# Single-residue edits to an antibody Fv against UPF0349 protein SLU01_16170

Target, UPF0349 protein SLU01_16170 from Bacilli (possibly one domain of it): MIVVNPIVEFCMSNLANGSQKTLEALEKDPNIDVLEYGCLSYCTKCAEGLYALVNGEVVEADTPEELTERIYQYIEENPLF

Starting Fv: VH: QVQLQESGPGLVKPSETLSLTCTVSGFSDSYDLWHWVRQAPGKGLEWLGVIDSDDNTAYNTPFTSRLTISVDTSKNQFSLKLSSVTAADTAVYYCARDEGTALEHWGQGTLVTVSS VL: EIVLTQSPDFQSVTPKEKVTITCRASQSVIRFLHWYQQKPDQSPKLLIKHAQYLQSGIPSRFSGSGSGTDFTLTINSLEAEDAATYYCQQIPQLPFTFGQGTKLEIK

Computed backbone of the complex, before any changes:
């Protein structure tokens, strides 16, 4: 099966609120494409906790360690095709 | 730095098999993907197919019966064979490396003309 | 199969102008839409991956936007060297497909 990297997208404001450690952990993984944007249009989510988009779907958590775990779990449970 | 170079005959007779090789500097055990793309004169890009280092392949629909892509990691090469060619197969053929997302590295391309 | 339809097919442009090229997918590709530049007699070059991620060494006048089915490549102040054909491409939905191309010429 031909395999393509999932994408994980971070909002710069949410990185400043605490998701930076998750971004740094994922950047070490060559099988994940990590992207950051100034605004992902999820301002309410930024106020509620940490989040990222995995293949366009929101994944959220209260800590960067938990966010990292939930991102990997989401990728495993939701293959791109 | 990754570099790719296509090689093979520039002229092929109708009904015969077009055969090309892409030589890759730095070919490794990575999970990169290796593509063939072609471009008929004055036309757009046409994706032909892809192979990974485990010999998994996928081909564009019109080519499934005529196209074979193979890889030889001991030689840092991957190859294209297109059988039963016609004038419609005249094109510049490119090999390209995909690091898991898109076609980041391209060869220079080689023109193959199908003519009697 | 996902069909990518670019607009326009051809545009003659004056240097310093802003140029917008669109790519529409027949079904959603999320953000898996990539842009290439091909200058005459050259190999294509990746400009943007994932709709918005500008590749290293590409001038900042290039930008991309969009998700789902509607995508845009923008050149903010066209330079003469930008005369080329531009292609969108989707990966990973097999078969991988390119748009038909948009040719830019300098007026």
């Amino acid at each position: 099966m031909i395999v393509v990297n999932p994408i994980v997208e971070f909002c710069m404001s949410n990185l400043a609120n605490g998701s930076q450690k998750t971004l740094e952990a994922l950047e070490k993984d060559p099988n994940i494409d990590v992207l950051e944007y100034g605004c992902l249009s999820y301002c309410t989510k930024c106020a509620e906790g940490l989040y990222a988009l995995v293949n366009g779907e929101v994944v959220e958590a209260d800590t960067p360690e938990e966010l990292t775990e939930r991102i990997y779990q989401y990728i495993e449970e939701n293959p791109l095709f | 730095q990754v570099q790719l170079q296509e090689s093979g005959p520039g002229l092929v007779k109708p009904s015969e098999t077009l055969s090309l090789t892409c030589t890759v500097s730095g070919f490794s055990d990575s999970y990169d993907l290796w593509h063939w793309v072609r471009q008929a004169p004055g036309k757009g890009l046409e994706w032909l197919g892809v192979i990974d280092s485990d010999d998994n392949t996928a081909y564009n629909t019109p080519f499934t019966s005529r196209l074979t892509i193979s890889v030889d990691t001991s030689k840092n090469q991957f190859s294209l064979k297109l059988s039963s060619v016609t004038a419609a197969d005249t094109a510049v053929y490119y090999c390209a490396r995909d690091e898991g997302t898109a076609l980041e590295h391209w060869g220079q391309g080689t023109l193959v003309t199908v003519s009697s | 199969e996902i069909v990518l339809t670019q607009s326009p097919d051809f545009q003659s442009v004056t240097p310093k102008e802003k140029v917008t090229i669109t790519c529409r997918a027949s079904q959603s590709v999320i953000r898996f839409l990539h842009w290439y530049q091909q200058k005459p007699d050259q190999s294509p070059k990746l400009l943007i991956k994932h709709a918005q991620y500008l590749q290293s060494g590409i001038p900042s006048r290039f930008s991309g936007s969009g998700s789902g089915t509607d995508f845009t490549l923008t050149i903010n102040s066209l330079e003469a060297e930008d005369a080329a054909t531009y292609y969108c491409q989707q990966i990973p939905q097999l078969p991988f497909t390119f748009g038909q191309g948009t040719k830019l010429e300098i007026k």

The site combined target strand residues, including I7, E9, D33, L35 and Y37, with loop residues near both termini. The Fv's heavy chain initially met I2, N5 and D33, while its light chain covered the strands, V4, L80 and F81. Binder residues carry the prefix H: (heavy) or L: (light), target residues have none, and numbering is sequential along each chain.

All structures and effects on binding were a prediction model's estimates, and none was measured. Each trial edited the parent sequence, meaning the best design up to that point.

## Trial 1: L:I91→S

In the model, L:I91→S rendered the binder far less sticky toward the target. The CDR-L3 isoleucine had rested against V4, whereas the serine variant could not be placed reliably. A small polar side chain probably left a gap in the packing at or beneath the interface. The edit was dropped.

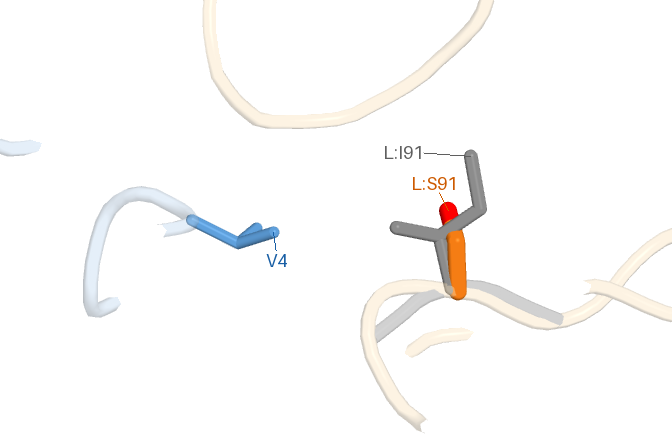
L:I91→S overlaid on the parent pose, with the old side chain gray, the new one orange and target V4 blue. The close-ups each come from a single predicted structure, whose polar contacts are dashed; the description keeps to bonds found in a majority of the models.

## Trial 2: L:R31→Q

Under L:R31→Q, predicted affinity went down sharply. The CDR-L1 arginine had packed against E9 and formed a salt bridge with it, and no dependable pose emerged with glutamine. Glutamine can donate hydrogen bonds but is neutral, which suggested that the charge mattered. Arginine was retained.

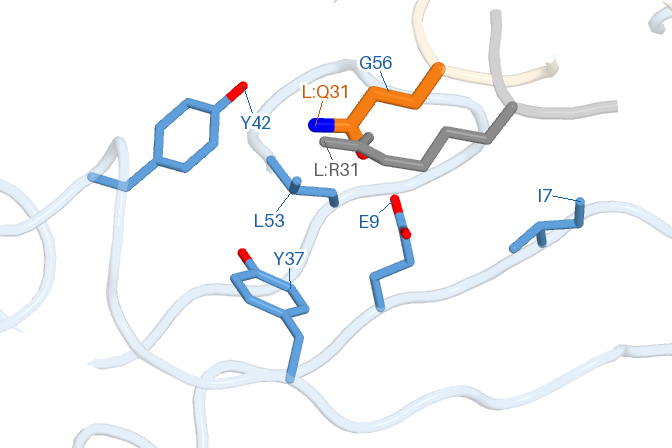
L:R31→Q with target I7, E9, Y37, Y42, L53 and G56.

## Trial 3: H:E99→R

In silico, the H:E99→R variant's affinity improved over that of the parent sequence. Both residues at this CDR-H3 position only grazed N5, so direct contacts did not explain the gain. Replacing a negative charge with a positive one may have suited the acidic target at longer range. The edit was carried forward.

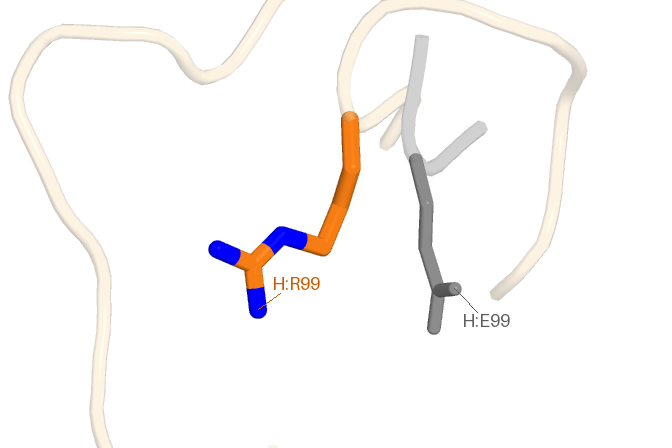
H:E99→R, with no target residue near enough to be drawn.

## Trial 4: L:R31→I

L:R31→I left the modelled binder much less adherent to the target. Isoleucine could not reproduce the salt bridge to E9, and the variant's position was uncertain. Polar and hydrophobic replacements had now both fared badly, consistent with a need for a long, positively charged side chain. The edit was discarded.

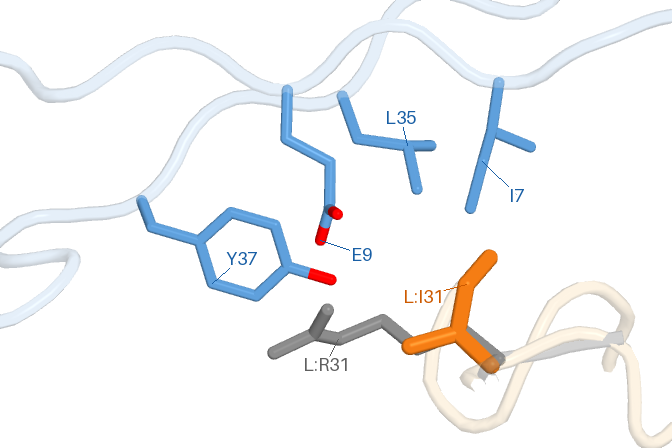
L:R31→I overlaid on the parent pose, with target I7, E9, L35 and Y37.

## Trial 5: H:G100→W

With H:G100→W, computed affinity fell steeply. The CDR-H3 glycine had made a backbone-to-backbone hydrogen bond with N5, and the tryptophan variant gave no trustworthy complex. So close an approach of two main chains probably left no room for an indole ring. Glycine stayed.

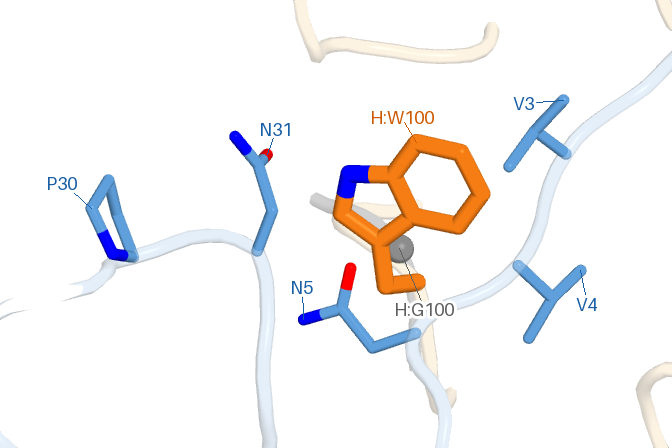
H:G100→W overlaid on the parent pose, with target V3, V4, N5, P30 and N31.

## Trial 6: L:I30→F

The L:I30→F variant's predicted affinity declined greatly relative to the parent sequence. In CDR-L1, isoleucine had lain against the target loop residue N55, but with phenylalanine the binding mode was unresolved. Both are hydrophobic, so the ring's size or shape was the likelier problem. The edit was not kept.

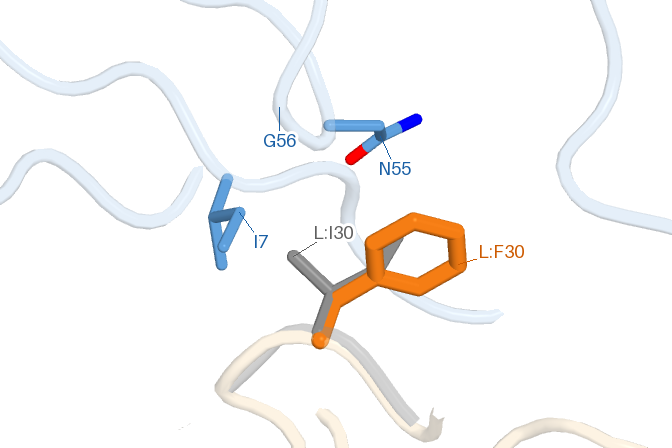
L:I30→F overlaid on the parent pose, with target I7, N55 and G56.

## Trial 7: H:Y31→K

In the model, H:Y31→K made the binder stickier toward the target. The CDR-H1 tyrosine had simply leaned on N31. Lysine hydrogen-bonded to N5, N31 and the backbone of P30, and also packed against P30. Its flexible chain and terminal amine appeared better matched to this cluster of amide and carbonyl oxygens. The edit joined H:E99→R in the parent sequence.

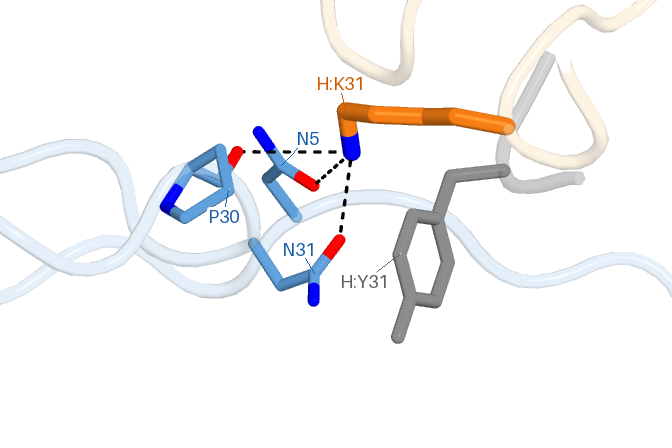
H:Y31→K with target N5, P30 and N31.

## Trial 8: H:G100→Q

Under H:G100→Q, expected affinity dropped heavily. The parent sequence still had the main-chain hydrogen bond to N5, while the variant could not be positioned with confidence. Flexible glutamine had fared like bulky tryptophan, suggesting that this position needed either glycine's minimal size or its backbone freedom. The edit was rejected.

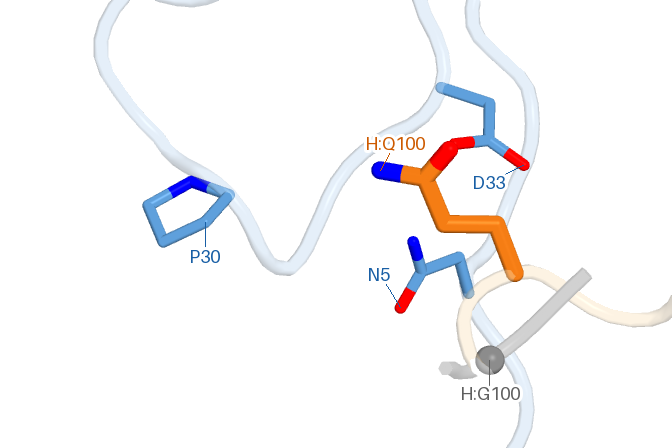
H:G100→Q overlaid on the parent pose, with target N5, P30 and D33.

## Trial 9: H:T101→N

In silico, the H:T101→N variant's affinity fell far below that of the parent sequence. The CDR-H3 threonine had hydrogen-bonded to D33, and no reliable arrangement was found with asparagine. Asparagine is also a donor, so the reach of the hydroxyl or threonine's branched shape probably mattered. Threonine was kept.

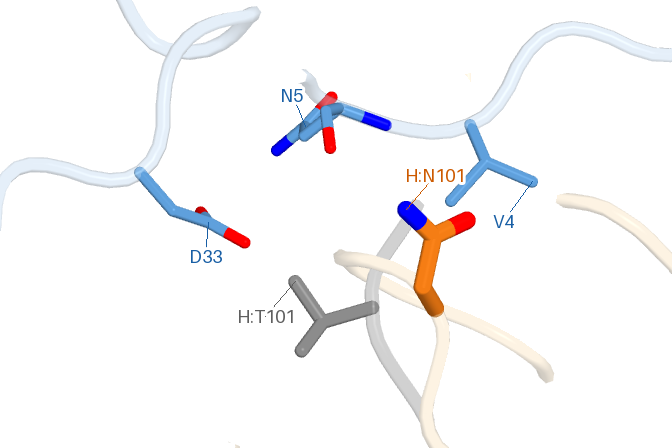
H:T101→N overlaid on the parent pose, with target V4, N5 and D33.

## Trial 10: L:P92→Y

L:P92→Y was predicted to make the binder cling more tightly. In CDR-L3, proline had touched V4, L80 and F81, whereas tyrosine lay against L80 alone. Nearby, L:F32 gained contact with N55 and L:F96 with F81, while L:I91 lost contact with V4.

Replacing the rigid proline may have let the light chain settle better around the target's hydrophobic C-terminus. The shift also implied that the value of L:I91 might lie partly in supporting its own loop. The edit was carried forward.

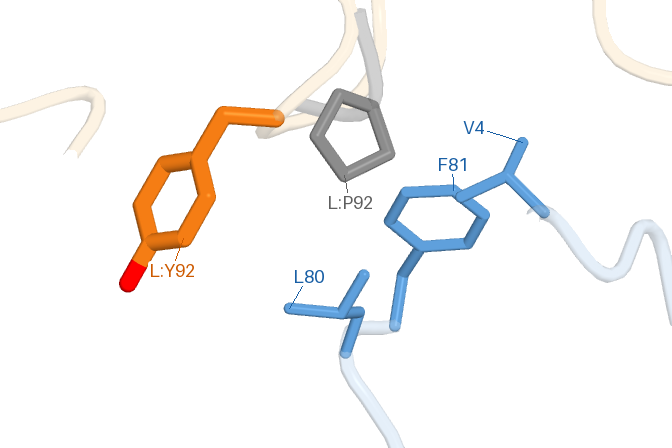
L:P92→Y with target V4, L80 and F81.

## Trial 11: L:Y53→F

Under L:Y53→F, predicted affinity held roughly steady. The CDR-L2 tyrosine had covered L35 and hydrogen-bonded to the backbone of E36. Phenylalanine gave up that bond, kept L35 and added contact with Y37. Either the hydroxyl contributed little or the new packing offset its loss. The parent sequence was unchanged.

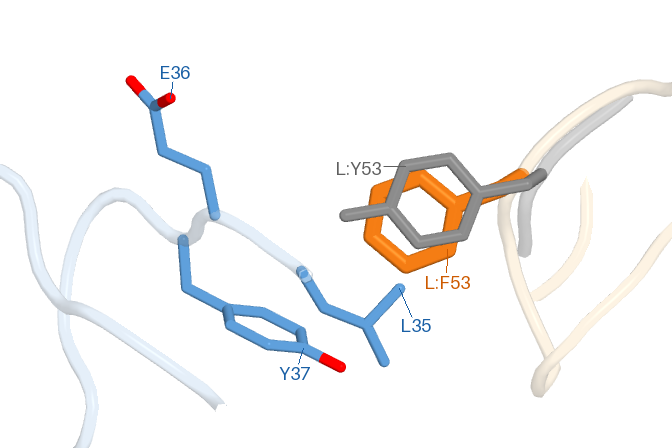
L:Y53→F with target L35, E36 and Y37.

## Trial 12: L:F32→Y

The L:F32→Y variant's computed affinity declined sharply relative to the parent sequence. The CDR-L1 phenylalanine had nestled among I7, N55 and L80. Tyrosine still packed against I7 and L80, and formed hydrogen bonds to N55 and the backbones of N5 and I7. These contacts alone did not explain the loss, though burying the hydroxyl may have cost more in desolvation or strain than its bonds returned. Phenylalanine was retained.

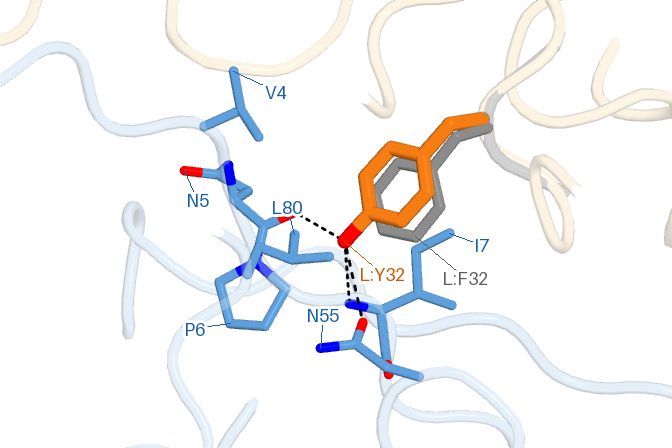
L:F32→Y with target V4, N5, P6, I7, N55 and L80.

## Trial 13: L:L94→Y

In the model, L:L94→Y rendered the binder less sticky. The CDR-L3 leucine had sat against F81, but tyrosine only brushed I2 and F81, and L:F32 lost its contact with N55. The larger, flatter side chain apparently fitted less well beside the target's terminal ring. The edit was dropped.

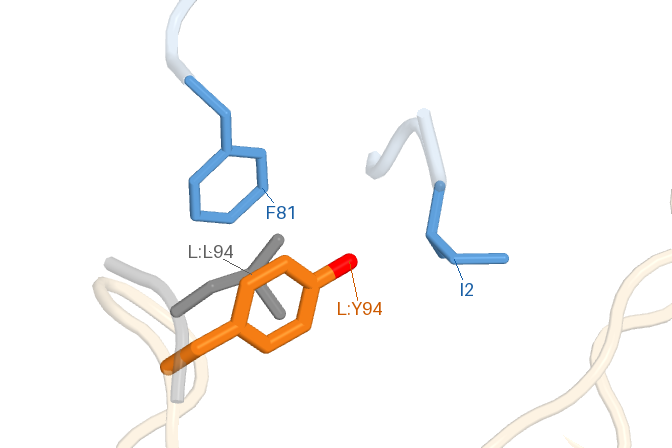
L:L94→Y with target I2 and F81.

## Trial 14: L:H50→K

With L:H50→K, expected affinity went down steeply. The CDR-L2 histidine had packed against I7, D33 and L35 and hydrogen-bonded to D33, while the lysine variant had no convincing placement. Although lysine could in principle pair with D33, it probably could not replace a compact ring fitted between hydrophobic strand residues. Histidine stayed.

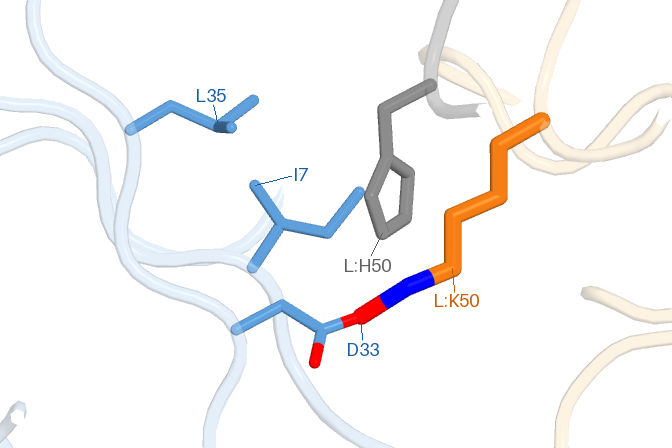
L:H50→K with target I7, D33 and L35.

## Trial 15: H:N56→L

In silico, the H:N56→L variant's affinity declined relative to the parent sequence. The CDR-H2 asparagine had touched M1 and hydrogen-bonded to its backbone. Leucine packed against both M1 and I2 but could not form that bond, and the extra hydrophobic contact seemingly did not compensate. The edit was not kept.

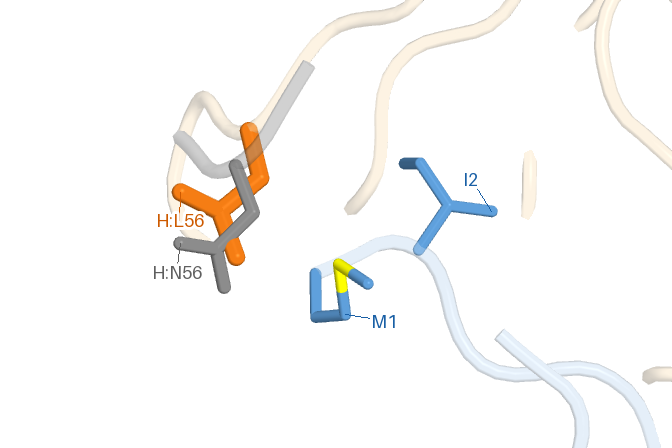
H:N56→L with target M1 and I2.

## Final design: H:Y31→K/H:E99→R/L:P92→Y

The best design carried H:Y31→K/H:E99→R/L:P92→Y. It was predicted to bind far better than the starting Fv, and its interface was modelled with confidence.

Final Fv: VH: QVQLQESGPGLVKPSETLSLTCTVSGFSDSKDLWHWVRQAPGKGLEWLGVIDSDDNTAYNTPFTSRLTISVDTSKNQFSLKLSSVTAADTAVYYCARDRGTALEHWGQGTLVTVSS VL: EIVLTQSPDFQSVTPKEKVTITCRASQSVIRFLHWYQQKPDQSPKLLIKHAQYLQSGIPSRFSGSGSGTDFTLTINSLEAEDAATYYCQQIYQLPFTFGQGTKLEIK

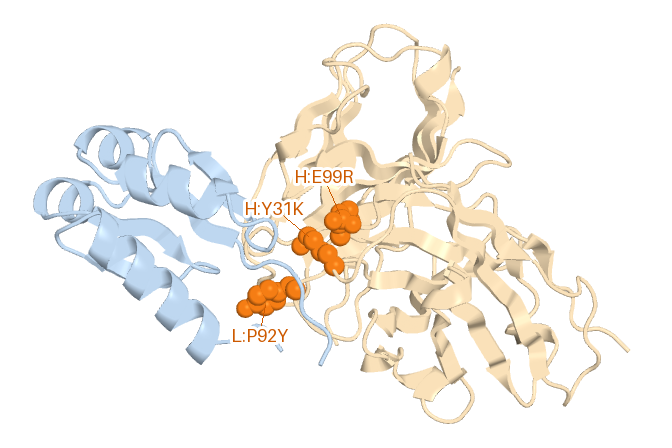
The whole final complex, with the target pale blue, the binder pale orange and the side chains that differ from the start as orange spheres.

## What the predictions favored

Along the target's strands, the predictions favored a positively charged L:R31 opposite E9, the compact ring of L:H50 among I7, D33 and L35, and the hydroxyl of H:T101 at D33. Either tyrosine or phenylalanine served at L:53, over L35. Around I7, N55, L80 and F81, they favored closely fitted aliphatic and aromatic side chains: L:I30, L:F32, L:Y92 and L:L94, with L:I91 as possible support.

The target loops facing the heavy chain were best met by hydrogen bonds, from H:K31 to N5, P30 and N31, from H:N56 to the M1 backbone, and between the backbones of H:G100 and N5. Arginine was preferred to glutamate at H:99 despite minimal contact.

The predictions disfavored neutral residues at L:31, added bulk at H:100, larger aromatic rings in place of L:I30 or L:L94, a small polar residue at L:91 and a hydroxyl on L:F32. Neither extra hydrogen bonds nor a complementary charge ensured better predicted binding where the existing side chain already fitted closely.